# Designing a minibinder against a DUF2384 domain

A protein surface that mixes hydrocarbon with charge asks two things of a binder. Its nonpolar patches must be covered by side chains of matching shape, while its charged groups must either stay in water or find a partner. The site considered here, on a DUF2384 domain-containing protein from a Myxococcales bacterium, is such a surface, formed from both helices and loops.

Target sequence: MATASAADLYHETYRLLGGVKTLKTRRRTPDAWVSLIRRGFRPSTLTAIADNTGVPVKSLLELISLPERTWARKSKKDEALSLPQSDRLYRIARAVARATEVFERRETAVDWLRTPNRALSGATPFAILDTEVGEEQVRTLLGRIEYGVYT

The starting binder is a helical miniprotein of 72 residues: VKLNPRERSEDKLAALGLLQFYLRREFERNPRSRGLSAAALAAIARRFPGLSKREFDAIARQALREVRAEFQ

A model of the two together, with the target as the first chain:
Amino acid sequence: MATASAADLYHETYRLLGGVKTLKTRRRTPDAWVSLIRRGFRPSTLTAIADNTGVPVKSLLELISLPERTWARKSKKDEALSLPQSDRLYRIARAVARATEVFERRETAVDWLRTPNRALSGATPFAILDTEVGEEQVRTLLGRIEYGVYT
Amino acid sequence: VKLNPRERSEDKLAALGLLQFYLRREFERNPRSRGLSAAALAAIARRFPGLSKREFDAIARQALREVRAEFQ
Repeated sequence: MATASAADLYHETYRLLGGVKTLKTRRRTPDAWVSLIRRGFRPSTLTAIADNTGVPVKSLLELISLPERTWARKSKKDEALSLPQSDRLYRIARAVARATEVFERRETAVDWLRTPNRALSGATPFAILDTEVGEEQVRTLLGRIEYGVYT
Repeated sequence: VKLNPRERSEDKLAALGLLQFYLRREFERNPRSRGLSAAALAAIARRFPGLSKREFDAIARQALREVRAEFQ
């Protein structure tokens, strides 16, 4: 049960990042993700996230600290994104997948991730995914909303 | 389910944030809205069984006041 739930999250994350067409692999294991992130995602991965979530490209560029001029160059040359930028895109996709499990509708989940939240000191969930601590805060908050009981 | 004081405080903040999220969406949809329906409030309350009805209602009133002020 728990293993299947974790596998479902990896699968939805994989789909949001563009699946086999974009990632060029069918593997969705943790070690495969580590390898992909270290090599750097292709620019089409960012476009796939934008298309699949409705988050504007400009917003994604801001969230991963990718200047628009650099994005234009990388897109033209099909140049890999940096390791930190790729890691942030992965976290964004995973957060959308997880929030969708909680809210049951992707549109609502994305809206929630883009909305300032008093439980996050007024930050949006998307804005604090730039660190592991921030991602844990988002994960914990989603858990509280989903179950309503904390052990 | 009994929560310790820190967990209860965290649940109150989570509830406040979620109520404000849905209230903002409601006021964006209908600026003349009076707030969330009783059914919507009950659905949200069910996610926080560790909060009493009195606590939840107070948080809902706070959320309404704060979000309404945003839409002045």

All structures here are models, and the effect of each substitution on binding is calculated rather than measured. Each design makes one substitution in the binder and is compared with the current lead, the best design up to that point.

## 1. Arg47 to Trp

Changing Arg47 to Trp, in the binder's second helix, gives a large predicted loss. The arginine lies against the target's Ile145 and hydrogen-bonds to the backbone of Val102 and Ile145, while its own backbone pairs with that of Gly148. With tryptophan, no reliable complex emerges. A rigid indole with a single hydrogen-bond donor probably cannot reach the backbone oxygens as a flexible arginine does.

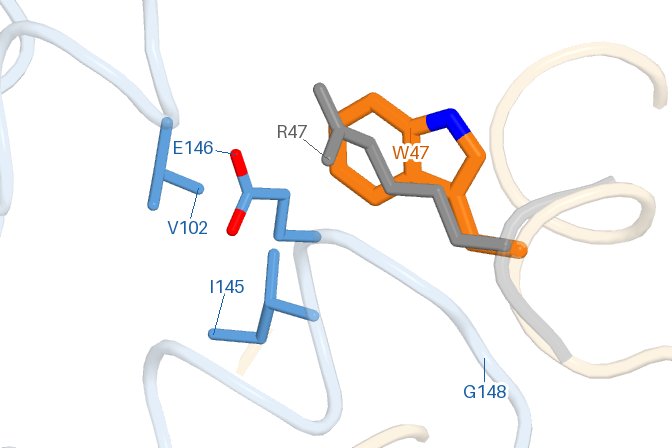
Arg47 to Trp, overlaid on the earlier pose, with the old side chain in gray, the new one in orange and target Val102, Ile145, Glu146 and Gly148 in blue. The close-ups each come from a single predicted structure, whose polar contacts are dashed; the discussion ignores those that don't recur across predictions.

## 2. Leu18 to Asn

Leu18 to Asn, in the first helix, scores far below the current lead. Leucine covers the target's Phe103 and Ile145, both hydrophobic. Asparagine is similar in size, but its amide would give up water with little in return on that patch. This may be why the variant has no well-defined binding mode.

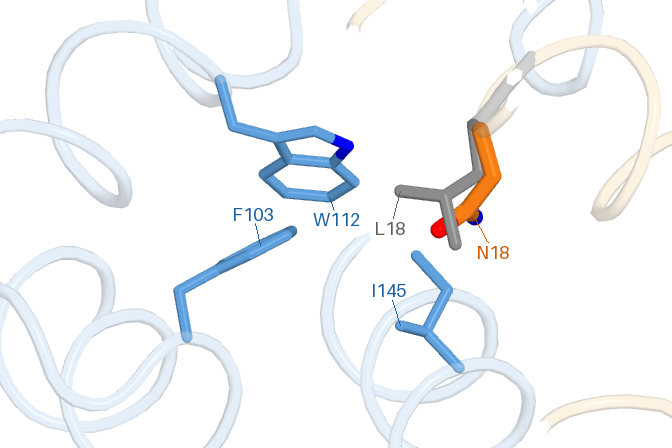
Leu18 to Asn, overlaid on the earlier pose, near target Phe103, Trp112 and Ile145.

## 3. Glu10 to Leu

Glu10 to Leu, also in the first helix, is predicted to be helpful. Glutamate both touches the target's Arg144 and forms a salt bridge with it; leucine keeps only the packing. Elsewhere, binder Val1 gains contact with target Tyr147, and binder Ala14 loses its hold on Arg144.

Giving up a salt bridge may cost little because the binder's Asp11 also pairs with this arginine. Leucine can shelter arginine's hydrocarbon stem and favors a helix, either of which could contribute. This design becomes the current lead.

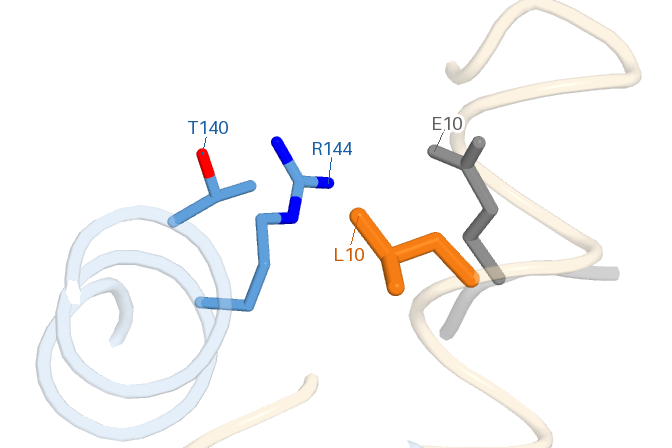
Glu10 to Leu, beside target Thr140 and Arg144.

## 4. Phe48 to Lys

Computed binding goes down sharply when Phe48, in the loop after the second helix, becomes Lys. In the current lead, the ring rests on the target's Ile145. Lysine offers a thin, charged chain in place of that broad nonpolar face, a likely reason the variant cannot be placed with confidence.

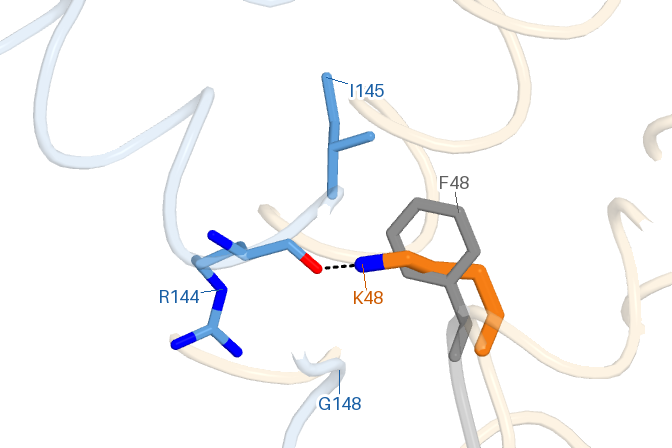
Phe48 to Lys, near target Arg144, Ile145 and Gly148.

## 5. Val1 to Ala

Val1 to Ala, at the binder's amino terminus, underperforms badly in silico. Valine touches the target's Tyr147, and alanine has less hydrocarbon to offer that ring. The modelled complex becomes unreliable, although one terminal contact hardly explains so large an effect.

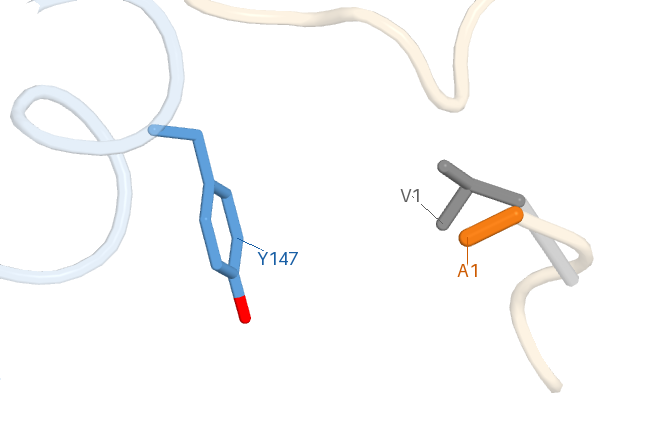
Val1 to Ala, next to target Tyr147.

## 6. Arg47 to Ile

Arg47 to Ile is predicted to be very harmful. Isoleucine could in principle lie against the target's Ile145, but its side chain cannot donate hydrogen bonds to the backbone of that residue or of Val102. As with tryptophan, the binding mode is left uncertain. Both results suggest that this position needs arginine's reach and polar tip.

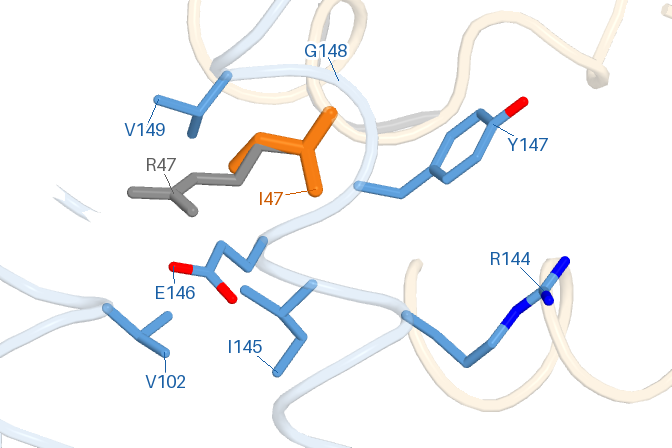
Arg47 to Ile, overlaid on the earlier pose, near target Val102 and the stretch from Arg144 to Val149.

## 7. Glu66 to Lys

Replacing Glu66 with Lys, in the third helix, brings a large predicted loss. The glutamate forms a salt bridge with Arg118 in a target loop. Reversing the charge presumably turns attraction into repulsion, and the variant yields no convincing complex.

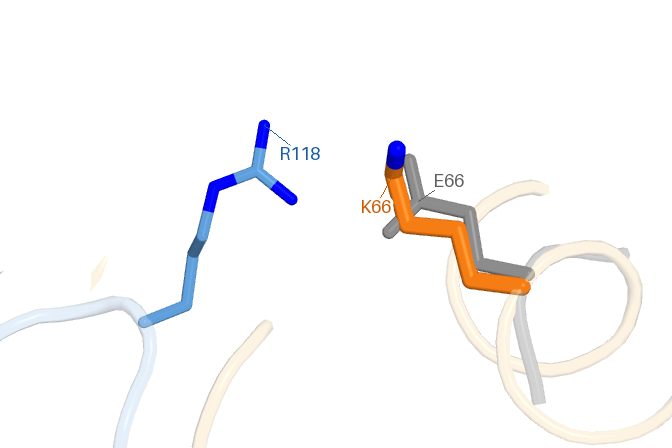
Glu66 to Lys, with target Arg118.

## 8. Glu28 to Arg

With Glu28 changed to Arg in the first helix, computed binding goes up. The glutamate has no lasting contact with the target, whereas arginine forms a salt bridge with the target's Asp111. The binder's Arg25, one helical turn away, already addresses that carboxylate. The gain plausibly comes from replacing a nearby like charge with another complementary one. The current lead now carries Leu10 and Arg28.

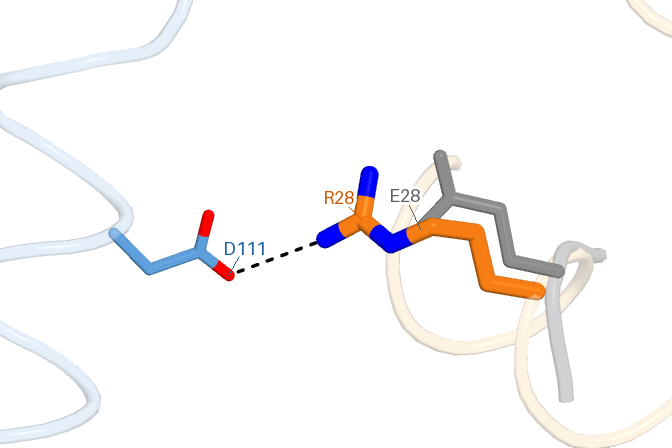
Glu28 to Arg, with target Asp111.

## 9. Ala14 to Ser

Ala14 to Ser, in the first helix, scores far below the current lead. Alanine only grazes the target's Ala119 and Leu141, yet with serine the model settles on no dependable arrangement. Such light contacts do not explain the size of the loss. A hydroxyl may be unwelcome among nonpolar neighbors, and serine is also a poorer helix former.

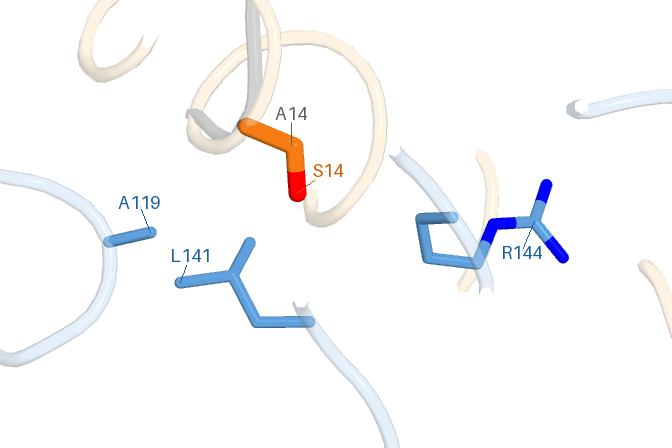
Ala14 to Ser, overlaid on the earlier pose, near target Ala119, Leu141 and Arg144.

## 10. Leu16 to Tyr

Leu16 to Tyr, further along the same helix, is predicted to be strongly harmful. Leucine lies against the target's Arg118. Aromatic rings often stack well on arginine, but this variant gives no trustworthy complex, perhaps because the space suits a compact aliphatic group better than a long phenol.

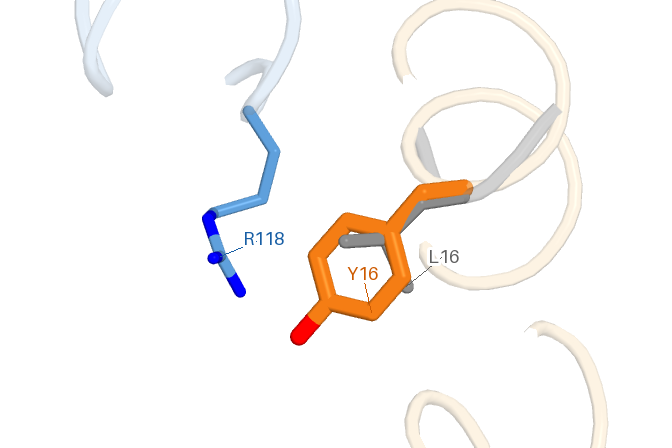
Leu16 to Tyr, overlaid on the earlier pose, beside target Arg118.

## 11. Leu18 to Phe

Computed binding falls steeply for Leu18 to Phe. The substitution keeps a hydrophobic group where leucine meets the target's Phe103 and Ile145, but makes it larger and flatter, and the placement becomes doubtful. Taken with the asparagine result, this suggests that the patch selects for shape as well as nonpolar character.

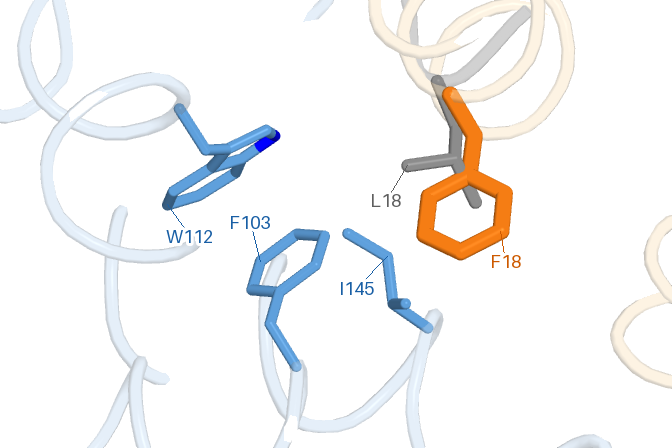
Leu18 to Phe, near target Phe103, Trp112 and Ile145.

## 12. Leu16 to Gln

Leu16 to Gln underperforms by a wide margin in silico. Glutamine exchanges the branched hydrocarbon touching the target's Arg118 for a polar amide, and no clear binding mode remains. Since tyrosine also fares poorly, the position appears to favor a side chain that is both compact and nonpolar.

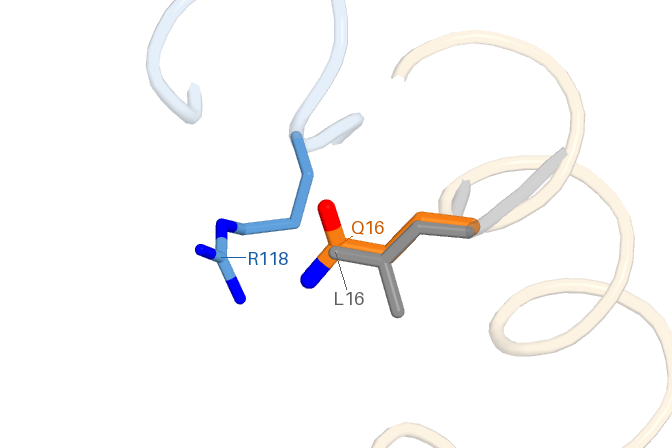
Leu16 to Gln, overlaid on the earlier pose, beside target Arg118.

## 13. Leu13 to Phe

A large predicted loss follows Leu13 to Phe, in the first helix. Leucine sits against the target's Ala119, a residue so small that its neighbors come close to the loop backbone. A phenyl ring may not fit there, which would account for the lack of a reliable complex.

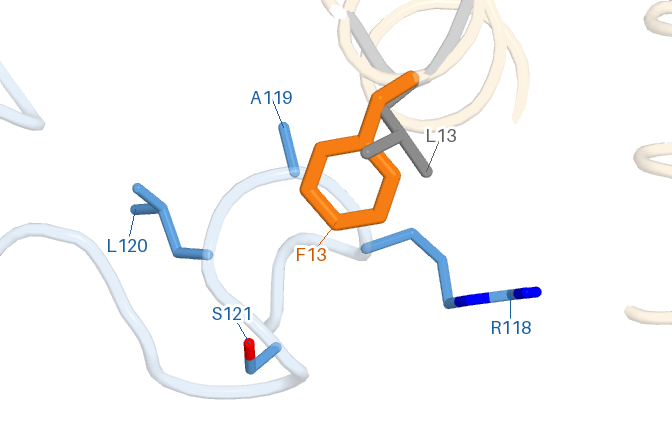
Leu13 to Phe, overlaid on the earlier pose, near target Arg118, Ala119, Leu120 and Ser121.

## 14. Asp11 to Glu

Asp11 to Glu, in the first helix, scores far below the current lead. Aspartate forms a salt bridge with the target's Arg144. Glutamate keeps the charge and adds only a methylene, yet the binder's placement becomes uncertain. The pairing may depend on exact reach, though the contacts alone cannot establish this.

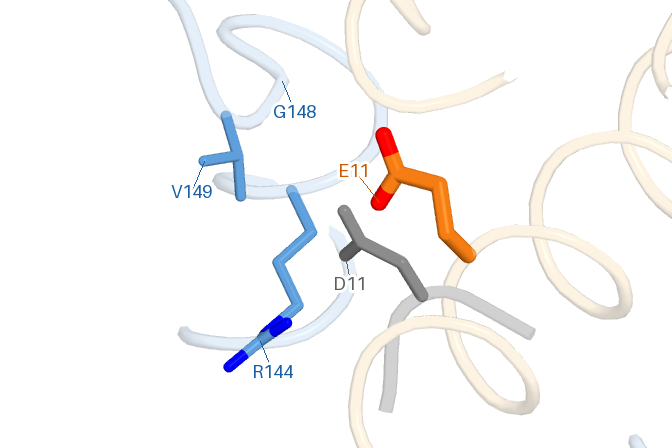
Asp11 to Glu, near target Arg144, Gly148 and Val149.

## 15. Gln20 to Glu

Gln20 to Glu, in the first helix, outperforms the current lead in silico. Glutamine just brushes the target's Arg118; glutamate settles against it and forms a salt bridge. The two side chains are nearly identical in shape, so charge is the likely source of the gain. The backbone hydrogen bond between binder Arg47 and target Gly148 is lost, apparently at an acceptable cost. Glu20 joins Leu10 and Arg28 in the current lead.

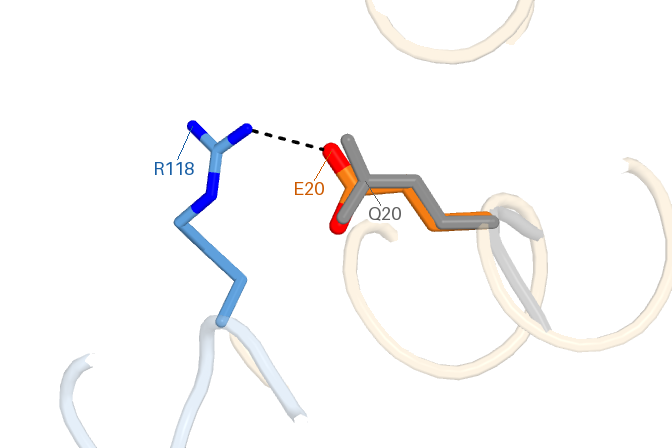
Gln20 to Glu, with target Arg118.

## 16. Arg25 to Trp

Computed binding goes down when Arg25, in the first helix, becomes Trp. Arginine's salt bridge with the target's Asp111 gives way to glancing contact with Thr108 and Asp111. The binder's Arg28 loses its bridge to Asp111 as well. The neutral ring thus seems to disrupt the local charge pairing while adding little packing.

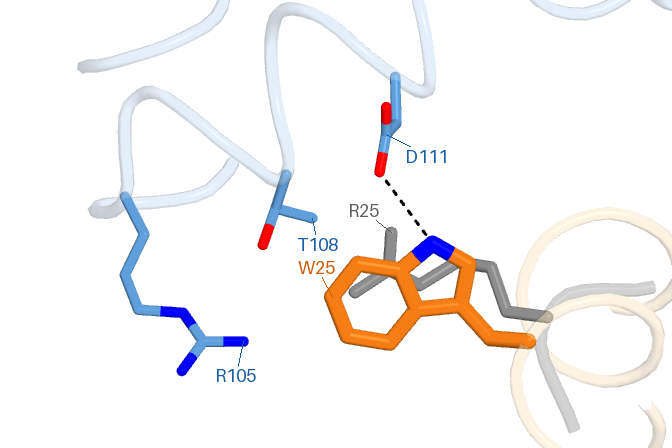
Arg25 to Trp, near target Arg105, Thr108 and Asp111.

## 17. Phe21 to Tyr

Phe21 to Tyr, in the middle of the first helix, is predicted to be harmful. Phenylalanine nestles among the target's Thr108, Asp111, Trp112 and Thr115. Tyrosine keeps these contacts and adds a hydrogen bond to Asp111.

Its neighbors shift, however. Binder Arg25 trades its salt bridge with Asp111 for a hydrogen bond to Thr108, and binder Tyr22 loses contact with target Phe103. The new hydrogen bonds apparently do not repay these losses.

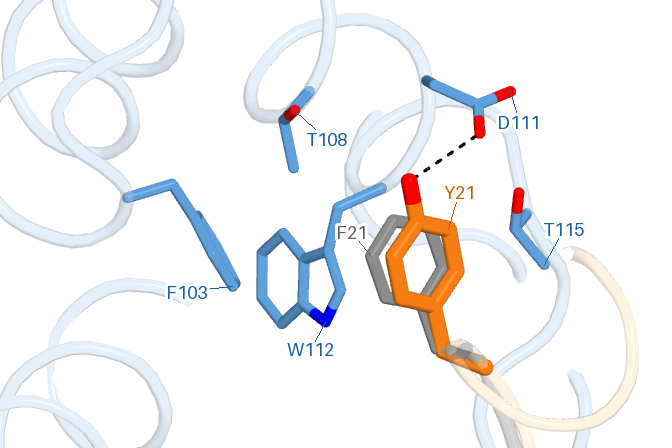
Phe21 to Tyr, among target Phe103, Thr108, Asp111, Trp112 and Thr115.

## 18. Phe21 to Met

Phe21 to Met gives a large predicted loss. Methionine still touches the target's Asp111 and Trp112 but no longer covers Thr108 or Thr115. As in the tyrosine design, binder Arg25 switches from its Asp111 salt bridge to Thr108, and binder Tyr22 leaves target Phe103. The same disturbance with less complete packing may explain why methionine fares worse.

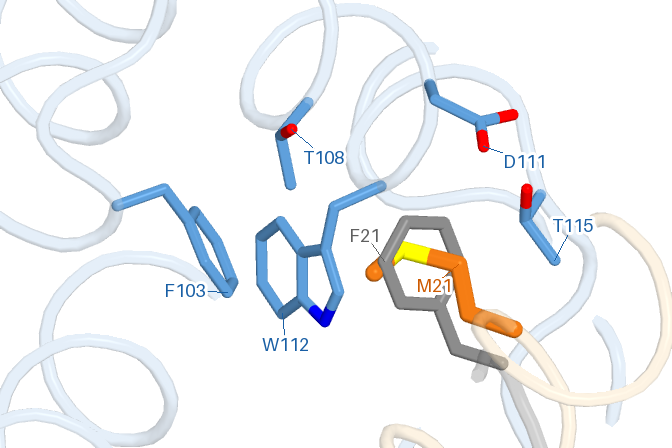
Phe21 to Met, among target Phe103, Thr108, Asp111, Trp112 and Thr115.

## 19. Phe21 to Ala

Phe21 to Ala scores far below the current lead. A methyl group cannot span the target surface from Thr108 to Thr115 that the ring covers, and no credible complex is found. Together, the substitutions here suggest a need for a full aromatic ring without an added hydroxyl.

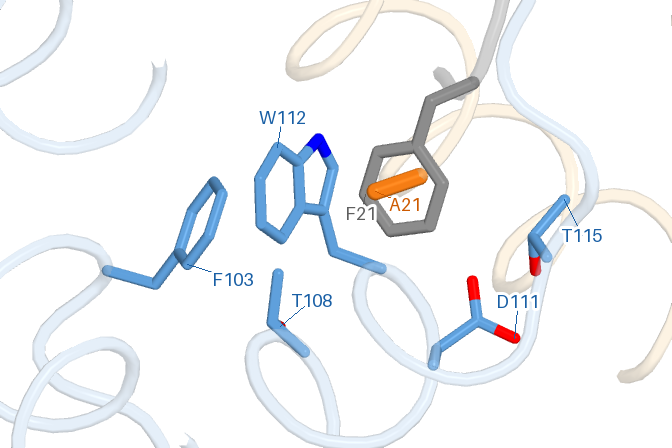
Phe21 to Ala, among target Phe103, Thr108, Asp111, Trp112 and Thr115.

## The resulting binder

The best design overall comes from design 15 and combines Glu10 to Leu, Gln20 to Glu and Glu28 to Arg. It scores far above the starting binder, and its interface is predicted with confidence.

Final sequence: VKLNPRERSLDKLAALGLLEFYLRREFRRNPRSRGLSAAALAAIARRFPGLSKREFDAIARQALREVRAEFQ

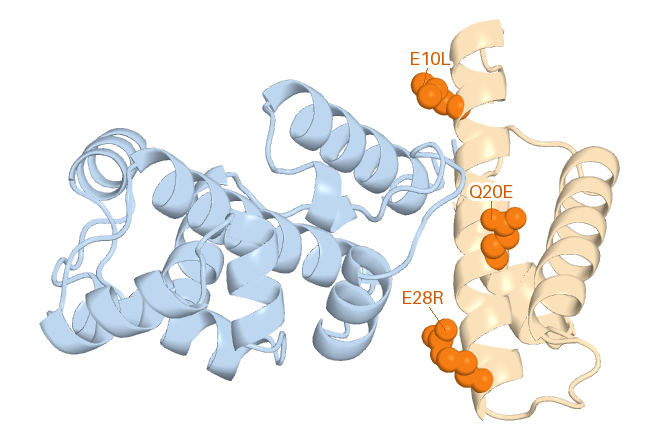
The whole final complex, with the target in pale blue, the binder in pale orange and the side chains that differ from the start as orange spheres.

## What this target wants from a binder

The predictions favor a closely fitted nonpolar face, mostly on the binder's first helix. Phe21 covers the surface around target Trp112, and Leu18 meets Phe103 and Ile145, supported by Tyr22 and Phe48 respectively. Leu13 and Leu16 suit the target loop at Ala119 and Arg118. Alanine is preferred to serine at position 14, and valine to alanine at position 1, for less certain reasons.

Around this face, the models favor complementary charge: binder Arg25 and Arg28 for target Asp111, Glu20 and Glu66 for Arg118, and the short Asp11 for Arg144. Binder Arg47 supplies hydrogen bonds to the backbone of target Val102 and Ile145. Not every salt bridge is needed, since leucine is preferred to glutamate at position 10, although it makes no steady target contact in the final model.

The changes to avoid, on these predictions, are aromatic rings in place of the fitted leucines, polar groups on the nonpolar face, a smaller side chain at position 21, hydrophobic replacements for Arg25 or Arg47, and positive charge facing target Arg118.